An antibody Fv against an Mrr domain

The binder covered a mixed surface of helix, strand and loop, where a hydrophobic patch lay beside polar side chains and exposed backbone. The target was a restriction endonuclease type IV Mrr domain-containing protein from a marine sediment metagenome. All structures and binding effects here were inferred by computation, not observed.

Target sequence: MNANRDKGHRFELKIINELKEQGFNAVSSRSESKSMDDKGVDIISDYPFFIQCKNTIRLPEPYKIFMKMPPDKPPIIIWTKNYKEDLVILRKEKSP

Starting design: VH: EVQLVESGGGLVQPGGSLRLSCAASGFTISYYEIHWVRQAPGKGLEWVGWIIAFVGSTNYADSVKGRFTISADTSKNTAYLQMNSLRAEDTAVYYCARRRNGLLGPGKAERPREYWGQGTLVTVSS VL: DIQMTQSPSSLSASVGDRVTITCRASQDIIYFLAWYQQKPGKAPKLLIYSADTLQSGVPSRFSGSGSGTDFTLTISSLQPEDFATYYCQQRLSTRWTFGQGTKVEIK

Computed backbone of the complex, before any changes:
Amino acid sequence: MNANRDKGHRFELKIINELKEQGFNAVSSRSESKSMDDKGVDIISDYPFFIQCKNTIRLPEPYKIFMKMPPDKPPIIIWTKNYKEDLVILRKEKSP
Amino acid sequence: EVQLVESGGGLVQPGGSLRLSCAASGFTISYYEIHWVRQAPGKGLEWVGWIIAFVGSTNYADSVKGRFTISADTSKNTAYLQMNSLRAEDTAVYYCARRRNGLLGPGKAERPREYWGQGTLVTVSS
Amino acid sequence: DIQMTQSPSSLSASVGDRVTITCRASQDIIYFLAWYQQKPGKAPKLLIYSADTLQSGVPSRFSGSGSGTDFTLTISSLQPEDFATYYCQQRLSTRWTFGQGTKVEIK
Repeated sequence: MNANRDKGHRFELKIINELKEQGFNAVSSRSESKSMDDKGVDIISDYPFFIQCKNTIRLPEPYKIFMKMPPDKPPIIIWTKNYKEDLVILRKEKSP
Repeated sequence: EVQLVESGGGLVQPGGSLRLSCAASGFTISYYEIHWVRQAPGKGLEWVGWIIAFVGSTNYADSVKGRFTISADTSKNTAYLQMNSLRAEDTAVYYCARRRNGLLGPGKAERPREYWGQGTLVTVSS
Repeated sequence: DIQMTQSPSSLSASVGDRVTITCRASQDIIYFLAWYQQKPGKAPKLLIYSADTLQSGVPSRFSGSGSGTDFTLTISSLQPEDFATYYCQQRLSTRWTFGQGTKVEIK
């Protein structure tokens, strides 16, 4: 049994449940869309951002991750590691 | 009390322009999706587009892309729909609607709620 | 875009009747479906989201069901205030689409 994979799945479910509590639709891409999962979108949702969830000791590589994600919505990474609060990584955007 | 009030509708010639306003009170628009939805007389609902002012993101229906622009002025707590190159088929009541912004911003959501304005009528007629 | 088709386009019913409205999506939308009620001259009002979850303040006589492509709104015992037009809406795509509407009229 891979404890790191189980940690990642539990974190993803936590975020899915938080979205549902806020009234958004949310399901795992792993179960519902291989295409979106392959692009790094971990949660299928009507939330206005594409989401990748990371529960890892190492800092995610956001430039690579964001480049893979579809352009229809702005991307975010929700990152945590053991005994730390969740952080959100997103692009800094300017008003047009 | 959360409110949205649309204004700026009226009669305009084909090819003309109008700017609609969606003035918000009881919440800060930067932290919410603001959608524009229209309804032609006697017809159903048609989504026009949305803005997420916090990150400056917009999206549009194909029927209006290139002609309509959604923007926001957060200092006035107001979203705008700039309509250019208007056509007769743009004749409709235009609503703005708010959705929650769950994971970012002050999204304390005891219950999910969606708020709509009363609409403003745009008539495009030669 | 995902097309939403409602049936019937209109119906006539009496107070106390059970009313059923169906909505079909042109592709699998999981459970990402909402139902709205609209009365003449008023903005639409959200009744049900996530296919089956009642919005706060909506009477329990309203219920939703379905997943995938086929969805149903049921009013278990129609009341005078329920005569209105009902719309389904998909929320899987960021480009929202609505059904054409179902008008519920007094018989």

H: and L: mark the binder's heavy and light chains, each numbered sequentially. Unprefixed residues belong to the target.

Trial 1. With H:Ser57→Arg + H:Gly107→Tyr + L:Phe32→Gln + L:Tyr49→Leu, predicted binding fell sharply. L:Phe32 in CDR-L1 had covered Asn25, Val27, Ile44 and Ser45, framework L:Tyr49 had met Gly23, and H:Ser57 in CDR-H2 had touched Pro74. H:Gly107 had no steady contact. Losing aromatic surface may have hurt, but the variant could not be placed reliably, and the starting design remained the working design.

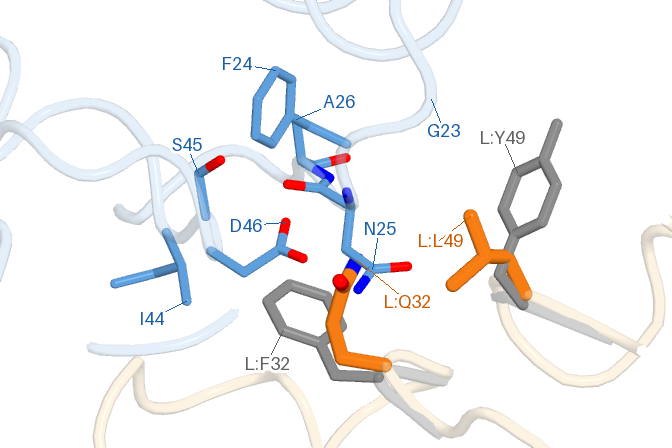
L:Phe32→Gln and L:Tyr49→Leu overlaid on the earlier pose near Gly23, Asn25 and Ile44, with old side chains gray, new ones orange and target residues blue. Each close-up shows one of several predicted models, with close polar atoms joined by dashes; only those that persist from model to model count as bonds in the text.

Trial 2. H:Gly102→Ile was a probable improvement. The CDR-H3 glycine had only grazed the target, whereas isoleucine lay against Tyr47, Pro48 and Phe49 and made a backbone hydrogen bond to Tyr47. A branched nonpolar side chain plausibly suited this hydrophobic patch. Nearby, H:Arg100 gained a hydrogen bond to the Gly23 backbone, while H:Leu103 traded packing against Leu19 and Tyr47 for a backbone bond to Gln22. The mutation was kept.

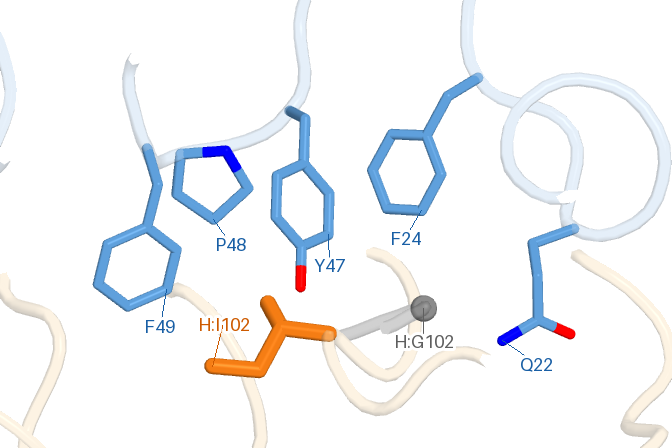
H:Gly102→Ile beside Tyr47, Pro48 and Phe49.

Trial 3. The modelled interaction of H:Ile52→Leu + H:Arg100→Asn gained strength over the working design. In CDR-H2, leucine retained Pro48 and also reached Phe49. In CDR-H3, asparagine preserved the bond to the Gly23 backbone and added contact with Gln22, suggesting that a compact amide could serve without a positive charge. H:Trp50 also met Pro48. Both mutations were carried forward, their separate contributions unknown.

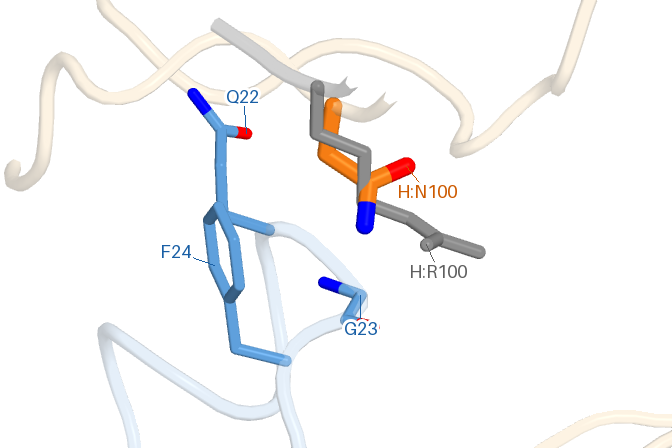
H:Arg100→Asn beside Gln22, Gly23 and Phe24.

Trial 4. For H:Phe54→Val + H:Gly56→Ser + H:Ser57→Arg + L:Phe32→Leu, the computed verdict was a greatly impaired binder. No dependable pose emerged. In CDR-H2, H:Phe54 and H:Gly56 had made little or no contact. As in trial 1, arginine replaced the small residue beside Pro74 and the ring of L:Phe32 was removed, making both changes suspects. None was kept.

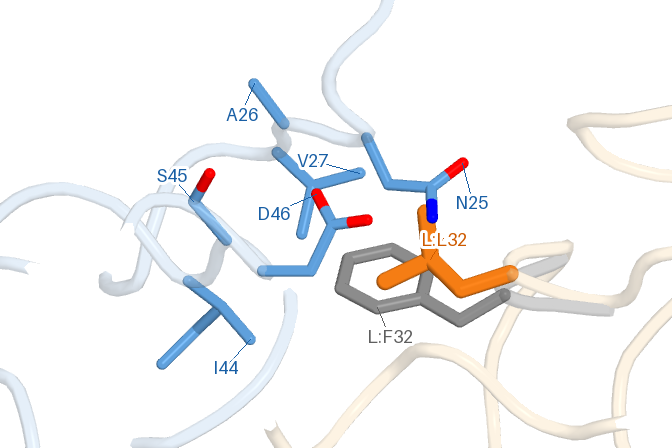
L:Phe32→Leu overlaid on the earlier pose near Asn25, Val27, Ile44 and Ser45.

Trial 5. After H:Arg99→Gln + H:Asn101→His + H:Ala109→Leu + L:Thr94→Gln, the binder was predicted to bind more loosely. Neutral glutamine lost the salt bridge from H:Arg99 in CDR-H3 to Asp46, a plausible cause. H:His101 retained the backbone bond to Gln22, but H:Leu109 found no steady partner and H:Glu110 lost its own bond to Gln22. L:Gln94 in CDR-L3 still touched Lys73. The set was dropped.

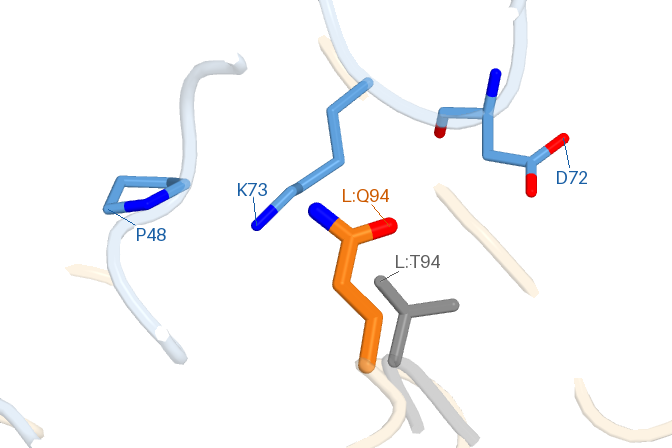
L:Thr94→Gln near Pro48, Asp72 and Lys73.

Trial 6. Predicted binding of H:Gly56→Ser + L:Leu92→Phe roughly paralleled the working design. H:Ser56, like glycine, made no steady contact, and L:Phe92 in CDR-L3 only brushed Ile44, as leucine had. Both positions seemed too peripheral for these changes to matter, and neither was adopted.

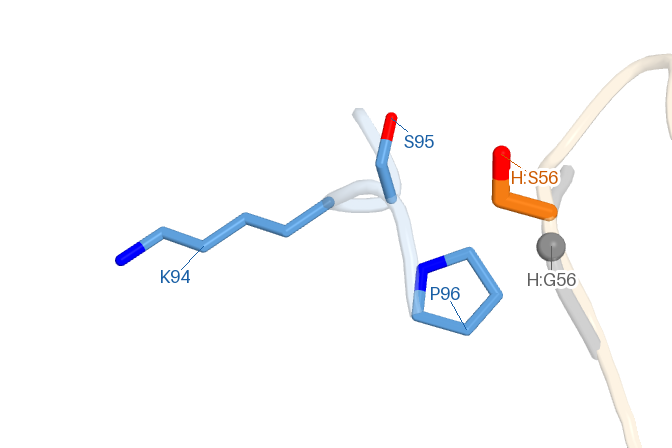
H:Gly56→Ser with Lys94, Ser95 and Pro96.

Trial 7. With H:Leu52→Tyr + H:Ser57→Thr + H:Asn100→Asp + H:Leu103→Phe, computed binding went down steeply. The CDR-H2 replacements retained their partners, and H:Phe103 reached Leu19, Tyr47 and Ile78. However, H:Asp100 lost the bond to Gly23, perhaps because a carboxylate cannot donate to a backbone carbonyl. The backbone bonds from H:Asn101 and H:Leu103 to Gln22, and from H:Ile102 to Tyr47, also vanished. The new packing apparently could not compensate, and the variant was discarded.

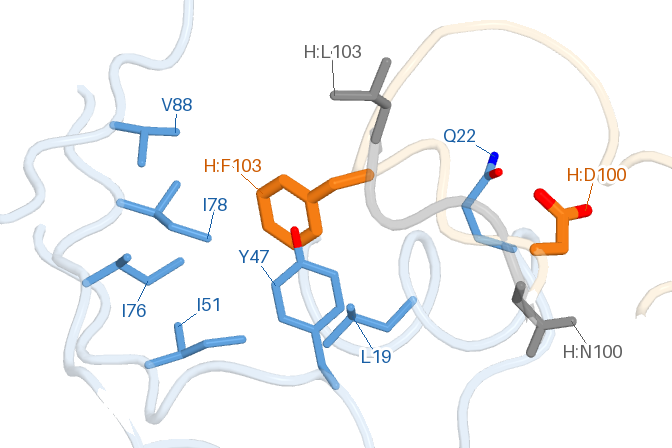
H:Leu103→Phe and H:Asn100→Asp with Leu19, Gln22, Tyr47 and Ile78.

Trial 8. H:Leu104→Phe + H:Glu110→Arg + L:Ile30→Thr + L:Tyr49→Leu was a probable impairment, and a large one. In CDR-H3, H:Leu104 had nestled among Glu18, Leu19, Gln22 and Tyr47, and the H:Glu110 backbone had bonded to Gln22. L:Ile30 in CDR-L1 had touched Val27 and Glu32, and L:Tyr49 had met Gly23. Without a trustworthy pose the cause stayed unresolved, and nothing was retained.

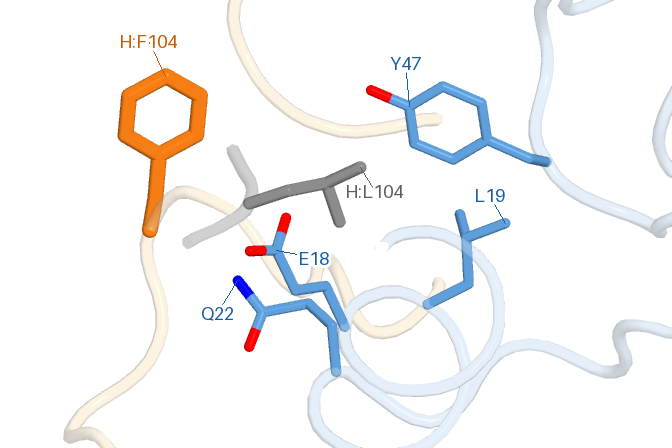
H:Leu104→Phe overlaid on the earlier pose among Glu18, Leu19, Gln22 and Tyr47.

Trial 9. The modelled interaction of H:Lys108→Thr kept about the strength of the working design. Threonine rested against Gln22, while the backbone bonds to that residue from this CDR-H3 position and H:Glu110 disappeared. Those bonds and the lysine charge therefore seemed dispensable, or were offset by the new contact. H:Lys108 stayed.

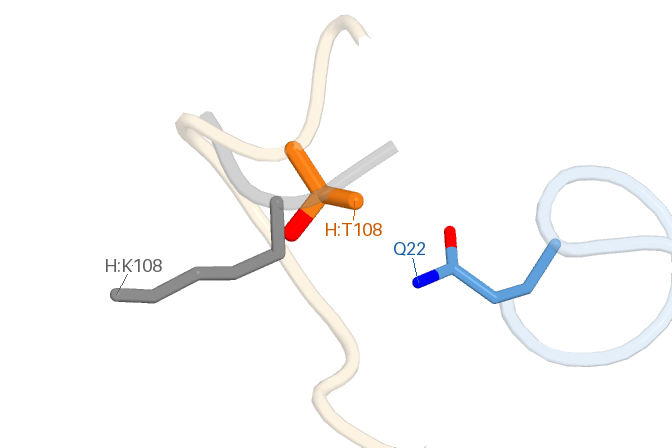
H:Lys108→Thr beside Gln22.

Trial 10. For H:Val55→His + H:Ile102→Met + L:Tyr31→Ala + L:Phe32→Met, the predicted verdict was an impaired binder. H:His55 in CDR-H2 added contacts, including a bond to the Arg91 backbone. But H:Met102 lost Pro48 and the backbone bond to Tyr47, and H:Asn100 let go of Gly23. In CDR-L1, both replacements lost Val27, and L:Ala31 gave up the tyrosine's bond to Ala26 for a backbone bond to Asn25. The losses presumably outweighed the gains, and the set was rejected.

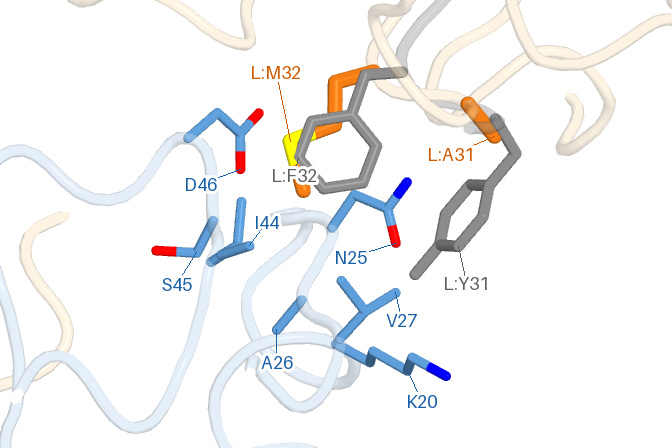
L:Phe32→Met and L:Tyr31→Ala near Asn25, Ala26, Val27 and Ile44.

Trial 11. After H:Arg99→Trp + H:Leu104→Ala, the binder was expected to bind far more loosely. Its placement was uncertain. Tryptophan could not reproduce the salt bridge to Asp46, and alanine offered little of the leucine's nonpolar surface to Leu19 and Tyr47. Either could have been responsible, and neither was kept.

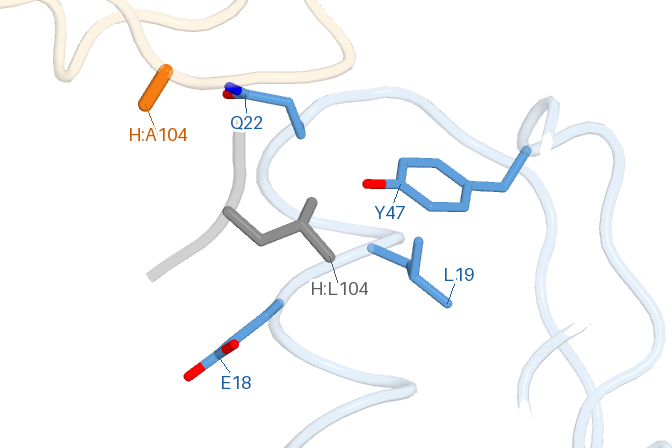
H:Leu104→Ala overlaid on the earlier pose near Glu18, Leu19, Gln22 and Tyr47.

Trial 12. Computed binding of H:Arg99→Phe + L:Tyr31→Gly + L:Phe32→Tyr + L:Tyr49→Asn greatly underperformed the working design. The set removed the charge facing Asp46 and the rings facing Gly23 and Ala26, and added a hydroxyl to the ring beside Ile44. No convincing pose was available to separate these effects. The working design stood.

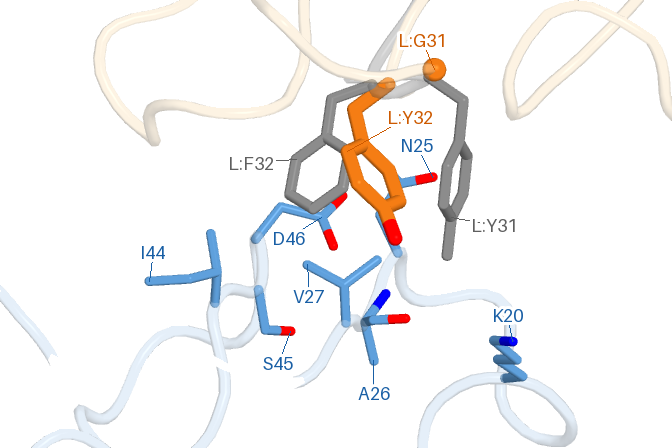
L:Phe32→Tyr and L:Tyr31→Gly overlaid on the earlier pose near Asn25, Ala26, Val27 and Ile44.

Trial 13. With H:Lys108→Ala + L:Tyr49→Met, predicted binding stayed about level. H:Ala108 and H:Glu110 lacked the earlier backbone bonds to Gln22, and L:Met49 only skimmed Gly23 and Asn25. Meanwhile H:Ile102 regained Phe49 and L:Arg91 regained Asp46. The framework ring thus appeared nonessential, although the pair was not adopted.

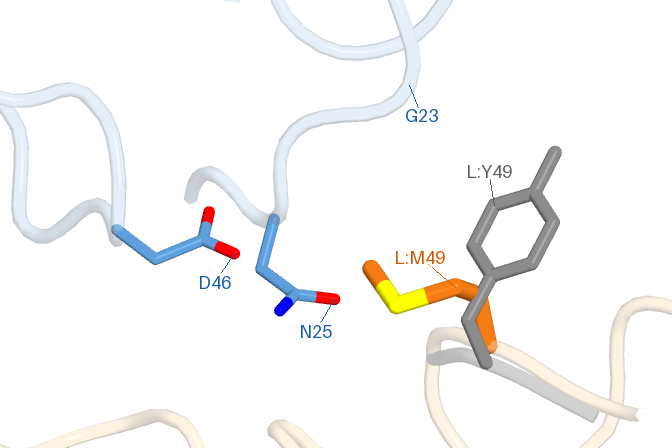
L:Tyr49→Met near Gly23, Asn25 and Asp46.

Trial 14. H:Glu33→Asp + H:Gly56→Ser + H:Glu110→Ser + L:Thr94→Ser was a probable improvement. Three side chains became smaller but retained their partners: H:Asp33 in CDR-H1 met Pro48, the H:Ser110 backbone bonded to Gln22, and L:Ser94 touched Lys73. H:Ser56 just grazed Lys94. Elsewhere H:Asn59 bonded to the Asp72 backbone, H:Val55 reached Pro74 and L:Arg91 met Asp46. Trimming may have allowed closer seating, though no mutation was isolated. All four were kept.

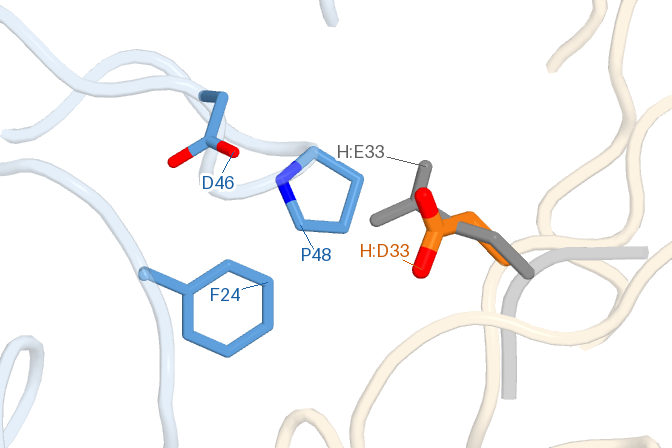
H:Glu33→Asp near Phe24, Asp46 and Pro48.

Trial 15. The modelled interaction of H:Asn101→Gln + H:Ala109→Pro + L:Tyr31→Asn + L:Trp96→Phe gained strength over the working design. L:Asn31 exchanged the tyrosine's contacts for backbone and side-chain hydrogen bonds to Asn25, a reasonable pairing of amides. H:Gln101 retained its backbone bond to Gln22, H:Pro109 settled against that residue, and L:Phe96 in CDR-L3 brushed Asp46. H:Asn100 gained a bond to the Gln22 backbone, while H:Ile102 lost its bond to Tyr47 and H:Leu104 left Leu19 and Gln22. The four were adopted together, with credit unassigned.

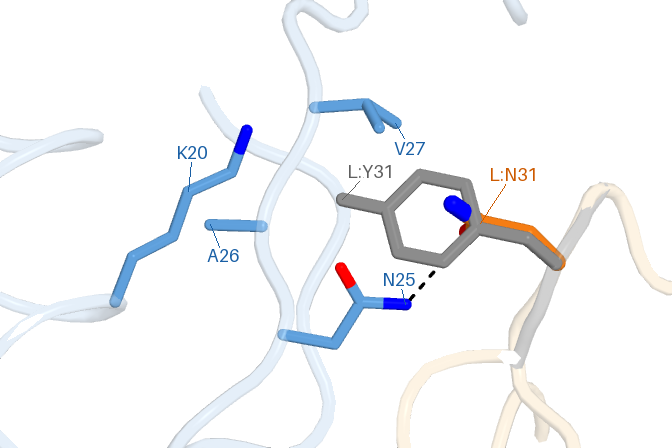
L:Tyr31→Asn near Asn25, Ala26 and Val27.

The best design combined the mutations of trials 2, 3, 14 and 15. It had a confidently modelled interface and was predicted to bind far better than the start.

Final design: VH: EVQLVESGGGLVQPGGSLRLSCAASGFTISYYDIHWVRQAPGKGLEWVGWILAFVSSTNYADSVKGRFTISADTSKNTAYLQMNSLRAEDTAVYYCARRNQILLGPGKPSRPREYWGQGTLVTVSS VL: DIQMTQSPSSLSASVGDRVTITCRASQDIINFLAWYQQKPGKAPKLLIYSADTLQSGVPSRFSGSGSGTDFTLTISSLQPEDFATYYCQQRLSSRFTFGQGTKVEIK

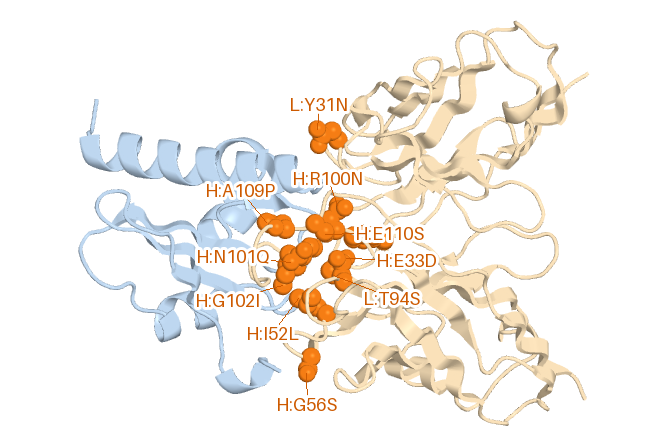
The final complex, with the target pale blue, the binder pale orange and side chains differing from the start as orange spheres.

The predictions favored nonpolar side chains over Tyr47, Pro48 and Phe49, above all H:Ile102, the only gain isolated by a single mutation, supported by H:Leu52 and H:Leu104. Along Gln22, Gly23 and Asn25 they favored neutral hydrogen bonders, H:Asn100 and L:Asn31, together with the CDR-H3 backbone. Asp46 appeared to want the positive charge of H:Arg99, and the Val27 and Ile44 surface the ring of L:Phe32. Small residues suited H:33, H:110 and L:94, while H:56, H:108 and L:92 seemed tolerant.

The predictions argued against replacing H:Arg99, H:Leu104 or L:Phe32, and against arginine at H:57 or aspartate at H:100. Each warning came from combined mutations and remains an inference. Extra packing was not favored where it came with the loss of CDR-H3 hydrogen bonds to Gly23 and Tyr47.